Interviewer: The target is a bacterial DUF4160 domain-containing protein.

Target sequence: MPENLGNDMADCTGIYHANVESGQGKGREMPSISMFYGLIVYMYFGDNRQHKLPHIHVRYQDEEVIVSIPDGNVLKGRIPPAKMKLLQAWIELHKEELVADWALAAAGEQPYKIDPLR

Starting minibinder: DDLDKKVKKFVAEALKLLAKAGGNKKKAKKIMKKIKKVLTKNPKFAKLAFKQLKELIKKSKGKTRKYLFKLLAILYMAMIANQ

In silico complex, binder last:
Amino acid sequence: MPENLGNDMADCTGIYHANVESGQGKGREMPSISMFYGLIVYMYFGDNRQHKLPHIHVRYQDEEVIVSIPDGNVLKGRIPPAKMKLLQAWIELHKEELVADWALAAAGEQPYKIDPLR
Amino acid sequence: DDLDKKVKKFVAEALKLLAKAGGNKKKAKKIMKKIKKVLTKNPKFAKLAFKQLKELIKKSKGKTRKYLFKLLAILYMAMIANQ
Repeated sequence: MPENLGNDMADCTGIYHANVESGQGKGREMPSISMFYGLIVYMYFGDNRQHKLPHIHVRYQDEEVIVSIPDGNVLKGRIPPAKMKLLQAWIELHKEELVADWALAAAGEQPYKIDPLR
Repeated sequence: DDLDKKVKKFVAEALKLLAKAGGNKKKAKKIMKKIKKVLTKNPKFAKLAFKQLKELIKKSKGKTRKYLFKLLAILYMAMIANQ
């Protein structure tokens, strides 16, 4: 079948899909996937056009950083350097889980919780 | 379909191999490479595996859940490589 072959990226890129919002009200599109040391980690697919790489949003108090996964490179924003070090350690420990959660989010599914940094 | 059965068997075998590697990261990396190779060569197989892994993860706990996440990550990378 031609639609499941070649440049049939619609199945994969078409997973950019607002299905993640189907269950709850507005604003709930950012349920956390982990929390540790004052960091709150969010994953949502809604800003994929702005940040094409797989990524997470991480909030610390009134600051936010957007970080690529699994590499942990800063895409936008910042948090205090000490907190960034903790975040980087957590990403390294859970990089497969983070990529798996991105695959779920990209398919319109809710990402699963990931154990906090210990 | 016969393909669904083959996919279930593949997932079960992959879990077994990853669990057998335990904490040996070098051994686990070799196993993950082999799994990725199979999934990259078989895109329809990979899509069905994605469906099954989602369902299995929903029901999973503990170590099994960790291995299922690893498989899903491998699968995603294989699916991207086919694009």

All structures and binding effects here are computed predictions, not experimental measurements.

The first step makes F69V and A73R in the binder's fourth helix. The starting design has no reliable placement, so neither old residue has known contacts. How would you describe the impact on binding?

Designer: Negative, the predictions say. The variant has no reliable placement either, so contacts cannot explain the decline.

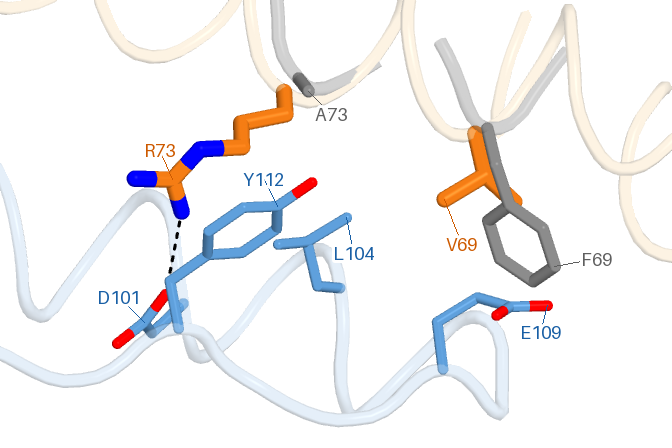
F69V and A73R near target D101, L104, E109 and Y112, with the old binder overlaid on the new pose, old side chains gray, new ones orange and target residues blue. These views use one predicted model apiece and draw its polar contacts as dashes; the text follows the consensus of the predictions, so the two can differ.

Interviewer: Back on the starting design, how do K70H and Y76H in helix 4, with Q83W at the tail, look for binding?

Designer: Poor; predicted binding deteriorates. There is still no trustworthy pose from which to read a cause.

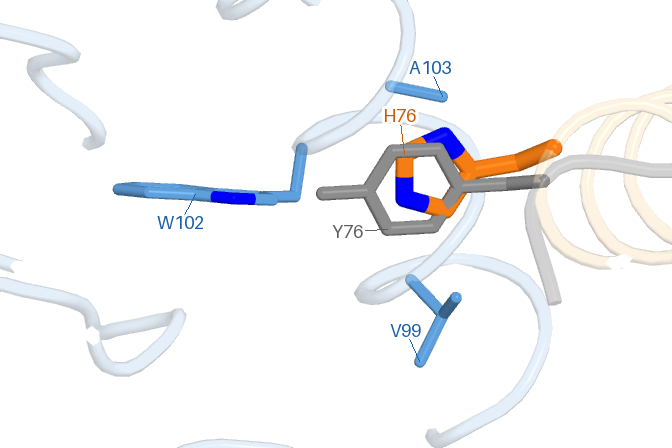
Y76H beside target V99, W102 and A103.

Interviewer: Next come M32K in helix 2 and M77Y in helix 4, again without known contacts. True or false: this variant would outperform the starting design.

Designer: True, by a wide predicted margin, and it becomes the best design so far. A definite pose emerges, with K32 forming a salt bridge to the target's E96 and Y77 resting against its V99. A charge pair and a broad ring may together settle the binder in place, though their shares can't be separated.

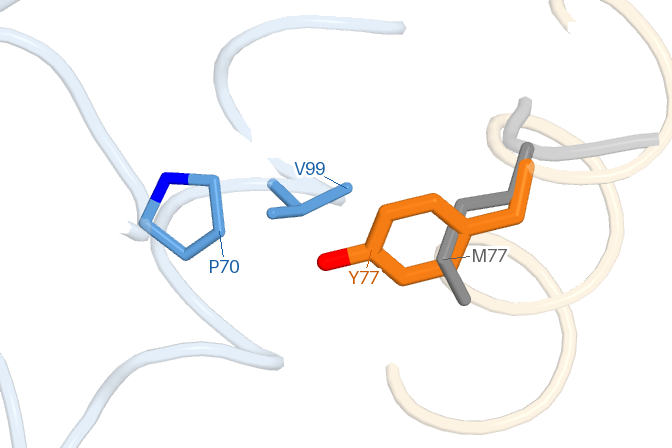
M77Y near target P70 and V99, with the old binder overlaid on the new pose.

Interviewer: G62K changes a loop glycine with no lasting target contact, and Y76M replaces a ring lying against the target's P54, V99, W102 and A103. Can you help me understand the effect on recognition?

Designer: Predicted recognition suffers badly. The pose moves, K62 pairs with target D115 and binder F69 reaches target E97, but M76 loses P54. A flexible methionine may fill that hydrophobic patch less well than a ring, or the loop may need glycine's backbone freedom.

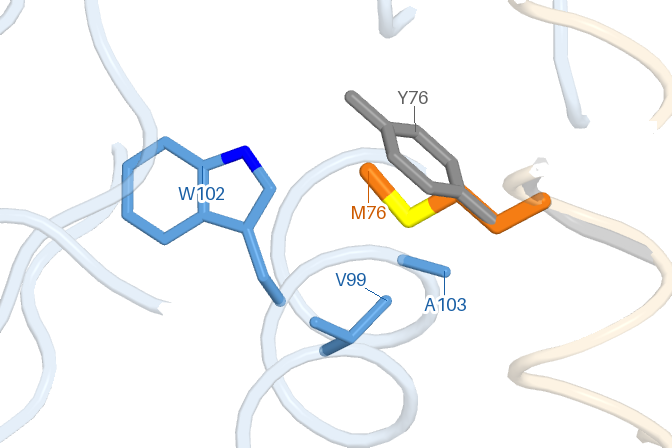
Y76M beside target V99, W102 and A103, with the old binder overlaid on the new pose.

Interviewer: G62H changes the same glycine, while R65W replaces a helix 4 arginine that leans on the target's Y112. Is this a better binder than the best design so far?

Designer: No, it's predicted to be far poorer. The binder shifts, with W65 still on Y112 and H62 finding no steady partner. Both variants lacking G62 fall sharply, which hints that the turn needs it, although neither changes it alone.

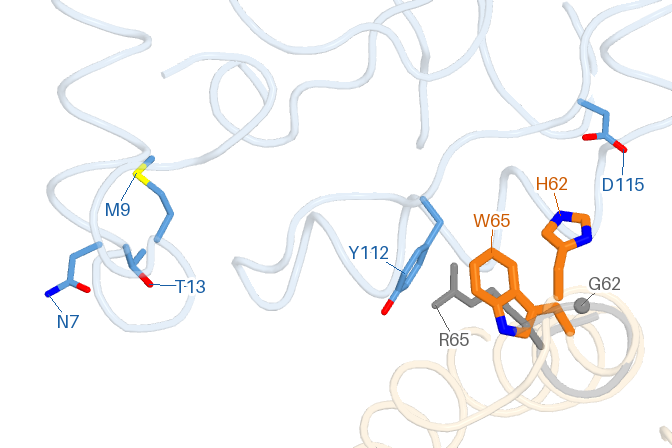
R65W and G62H with target N7, M9, T13, Y112 and D115.

Interviewer: K33E and K36Y replace helix 2 lysines that have no stable contact with the target. What is their impact on binding?

Designer: Positive, most likely, and both are carried forward. The pose adjusts, but neither new residue holds a steady contact, so the interface offers no direct explanation. Perhaps easing charge repulsion in this lysine-rich helix helps.

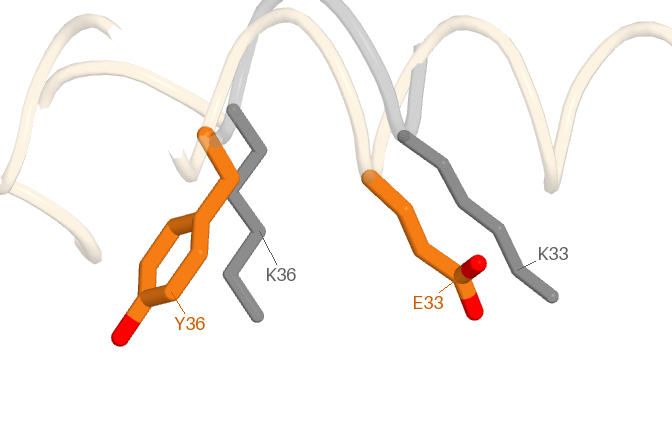
K36Y and K33E, with no target residue close enough to draw.

Interviewer: Now F50L and I57L in helix 3, with L72V in helix 4. On the target, F50 touches A103 and A107, I57 touches Y112, and L72 covers A100, A103 and L104. How does binding look?

Designer: Very poor in the prediction. L57 keeps Y112 and adds target L104, but L50 only grazes A107 and V72 retains just A100. The target's alanines project so little that smaller binder side chains probably leave gaps.

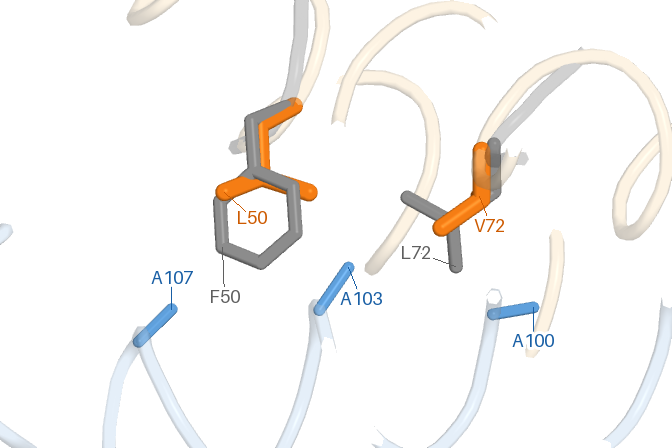
L72V and F50L near target A100, A103 and A107, with the old binder overlaid on the new pose.

Interviewer: G22A alters a loop away from any steady contact. K54A removes a helix 3 lysine that lies along target L104 and forms a salt bridge with target E109. True or false: this beats the best design so far.

Designer: False, it is expected to underperform. A54 hardly reaches L104, and binder K58 takes over the bridge to E109. Lysine supplies both a greasy stem and a charged tip, so replacing only the charge may be insufficient. G22A could also contribute.

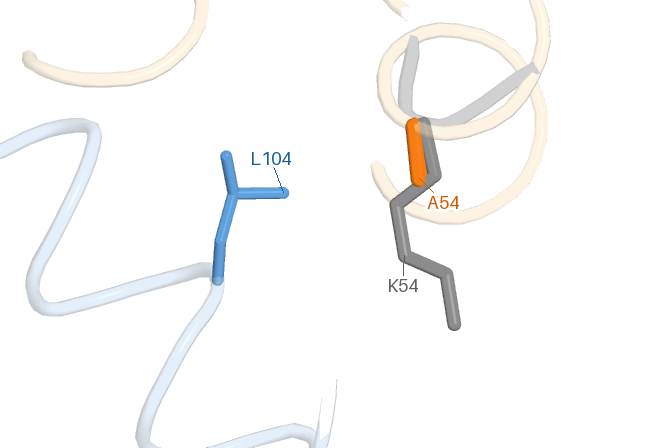
K54A beside target L104.

Interviewer: With R65I and Y77F, the old residues touch the target's Y112 and V99, respectively. What happens to recognition?

Designer: It suffers in the model. The pose shifts and F77 keeps V99 while adding target P70, but I65 has no steady contact. The shorter, branched isoleucine probably can't span the distance to Y112.

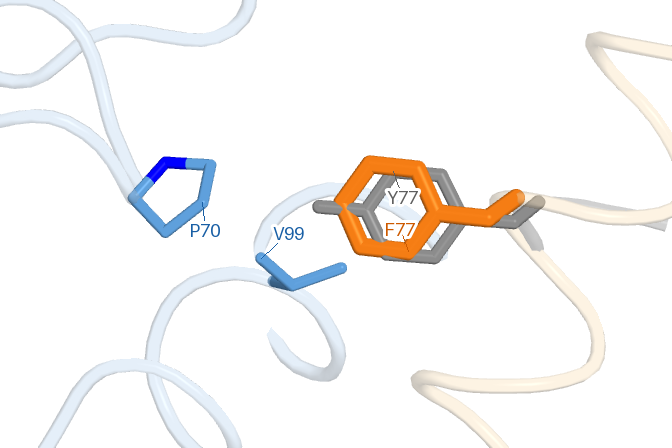
Y77F with target P70 and V99.

Interviewer: I57V shortens the residue on target Y112, and L72S replaces the leucine over target A100, A103 and L104. Is this version the better binder?

Designer: No, it's computed to be much poorer, and it has no dependable pose. A small polar serine is a plausible culprit on so hydrophobic a patch, though the valine gives up reach too.

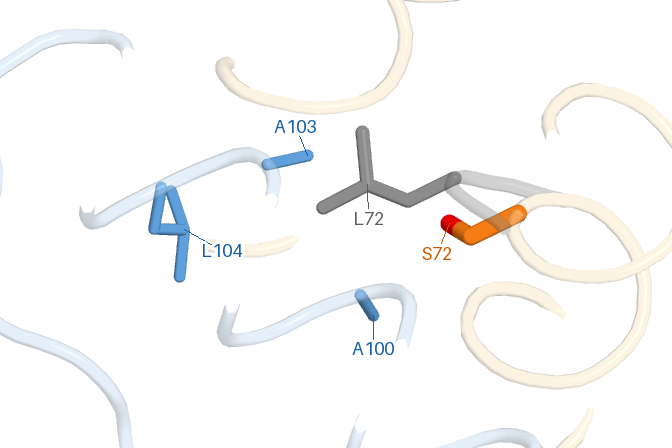
L72S with target A100, A103 and L104.

Interviewer: L72I changes that same leucine, and Y77F again alters the ring on target V99. How would you describe the impact?

Designer: Negligible, most likely, so neither is kept. I72 touches only A100, while F77 again adds P70. As the pose shifts, binder K54 loses target L104 and E109, and binder Y76 loses a hydrogen bond to target W102. The contacts don't readily explain a tie, but it suggests that Y77F is tolerable and that R65I caused the earlier decline.

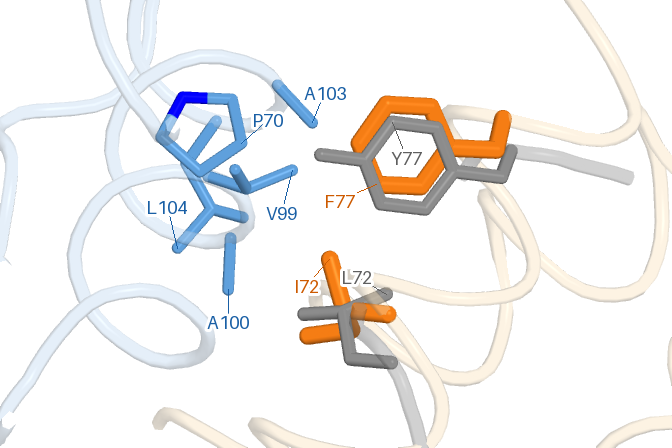
L72I and Y77F with target P70, V99, A100, A103 and L104.

Interviewer: Next are K58T, Y76F and Y77F. K58 just brushes target Y112, Y76 sits in its hydrophobic patch with that bond to W102, and Y77 rests on V99. How do they look?

Designer: Very poor; predicted binding drops steeply and the placement becomes uncertain. Since Y77F appeared in a tie, suspicion falls on the other two. F76 lacks the hydrogen-bonding hydroxyl, and threonine is a weak helix former, but neither effect is isolated.

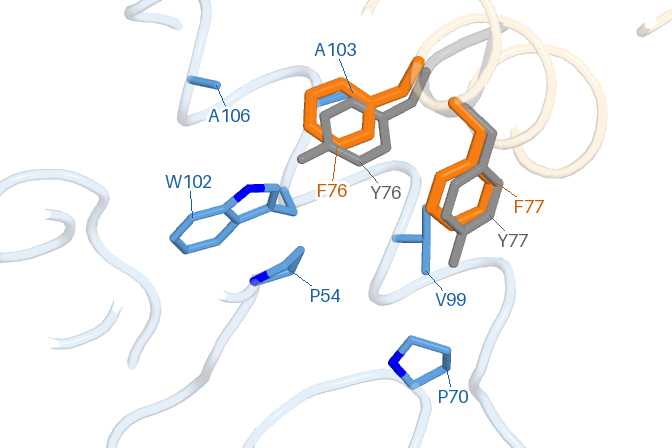
Y76F and Y77F, overlaid on the earlier design's pose, near target P54, P70, V99, W102 and A103.

Interviewer: K54Y replaces the lysine on target L104 and E109, and A73R replaces an alanine against target E96 and V99. True or false: this variant would come out ahead.

Designer: False, it is predicted to fall far behind, with no credible pose. Tyrosine cannot form the salt bridge, and arginine may be too large for the alanine's space, even with an acidic residue nearby.

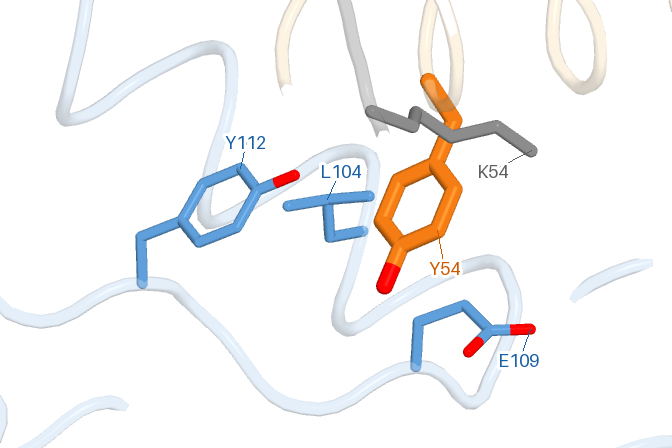
K54Y with target L104, E109 and Y112.

Interviewer: Then N42S in a loop, with F69M and N82L in helix 4. Neither asparagine has a steady contact, while F69 meets target E97, A100 and Y112. How is recognition affected?

Designer: Predicted recognition improves, and all three substitutions join the best design so far. M69 keeps the same partners, while S42 and L82 stay off the target. Binder K66 gains a salt bridge to target D115, and binder K70 reaches target E96. Methionine's flexibility may let the helix seat better, though the credit belongs to the set. Y76 loses its hydrogen bond, so that bond seems dispensable.

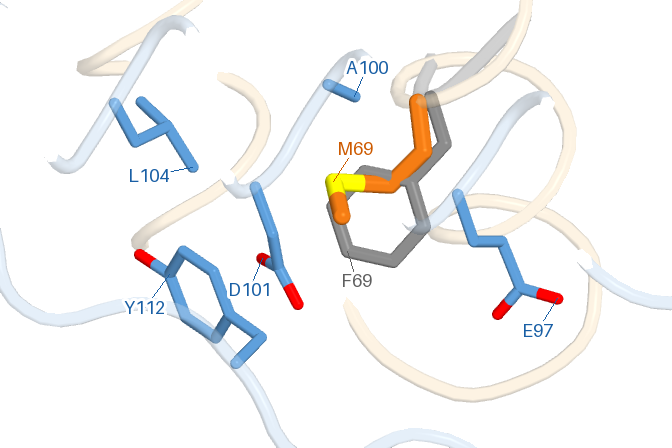
F69M with target E97, A100, D101, L104 and Y112.

Interviewer: R65A trims the arginine on target Y112, and A73L enlarges the alanine on target E96 and V99. Is that a better binder?

Designer: No, a far poorer one by prediction, and its position is unresolved. Alanine probably cannot reach Y112, and leucine may push the helix off the target. Every variant with a larger residue at 73 does worse, though always alongside another substitution.

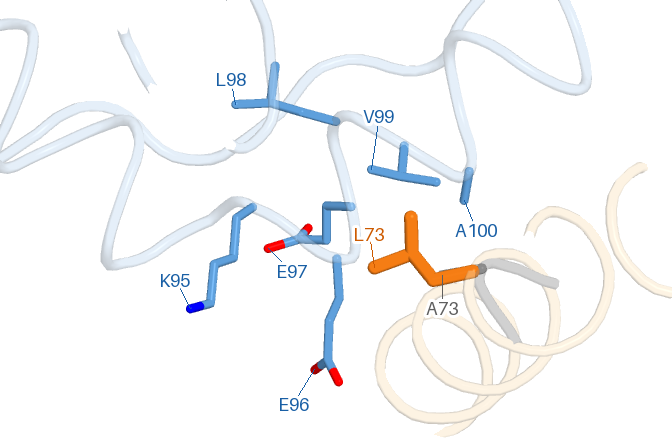
A73L, overlaid on the earlier design's pose, near target E96, V99 and A100.

Interviewer: K70P replaces a lysine now salt-bridged to target E96, and L72Y puts a ring in place of the leucine on target A100, A103 and L104. What is the impact?

Designer: Strongly negative, most likely. Y72 keeps those partners and P70 still touches E96, but that salt bridge is gone. Binder F50, K54 and A73 each lose a contact, while I57 gains target L104 and K58 pairs with target E109. Proline probably distorts the main binding helix, so the tyrosine is hard to judge.

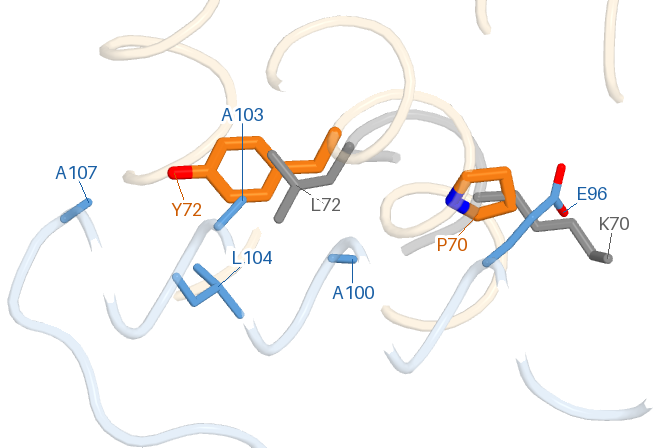
L72Y and K70P with target E96, A100, A103, L104 and A107.

Interviewer: R65M changes the arginine on target Y112, and M69A shortens the methionine spanning target E97, A100 and Y112. How does this pair look?

Designer: Very poor; modelled binding deteriorates sharply. M65 holds on to Y112, but A69 keeps only E97. Binder K54, K66 and K70 also lose contacts with target L104, D115 and E96, respectively. A cavity at 69 may unsettle the surrounding interface, though losing arginine's charge could matter too.

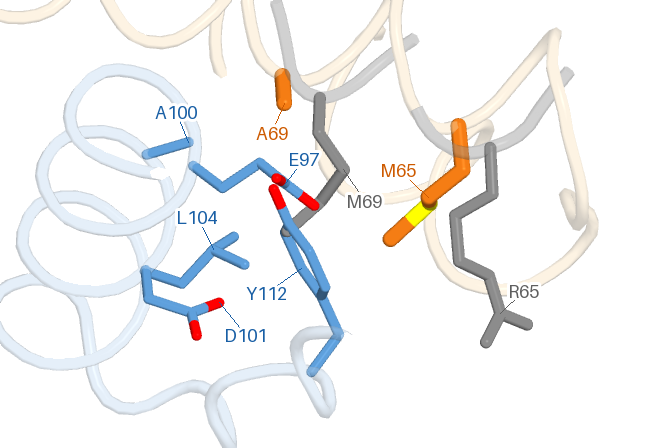
M69A and R65M with target E97, A100, D101, L104 and Y112.

Interviewer: Which design is best overall?

Designer: The one carrying M32K, K33E, K36Y, N42S, F69M, M77Y and N82L. It has a confidently modelled interface and is predicted to bind far better than the start.

Final sequence: DDLDKKVKKFVAEALKLLAKAGGNKKKAKKIKEKIYKVLTKSPKFAKLAFKQLKELIKKSKGKTRKYLMKLLAILYYAMIALQ

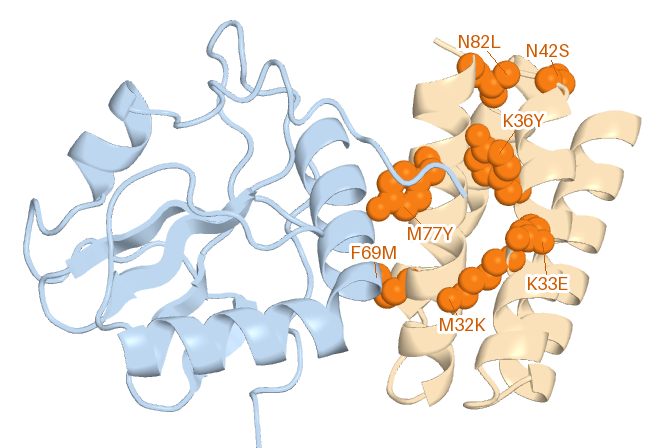
The final complex, with the target pale blue, the binder pale orange and side chains that differ from the start as orange spheres.

Interviewer: What does this target want from a binder?

Designer: The predictions favor hydrophobic coverage of the target's helical face from V99 to A107. The binder supplies it with rings at F50 and Y76, a medium-sized aliphatic at L72, a long, flexible M69 and a small A73. Binder I57, R65 and M69 gather around target Y112. An aromatic at 77 covers target V99, and in the final model Y77, I74 and Y36 also meet the target's N-terminal segment.

Around that core, the predictions favor lysines facing the target's acids: K32 and K70 at E96, K54 at E109 and K66 at D115. They argue against shrinking the core side chains, enlarging A73, putting proline in helix 4, or replacing K54, G62 or R65. Because the substitutions came in groups, each single-position preference remains an inference.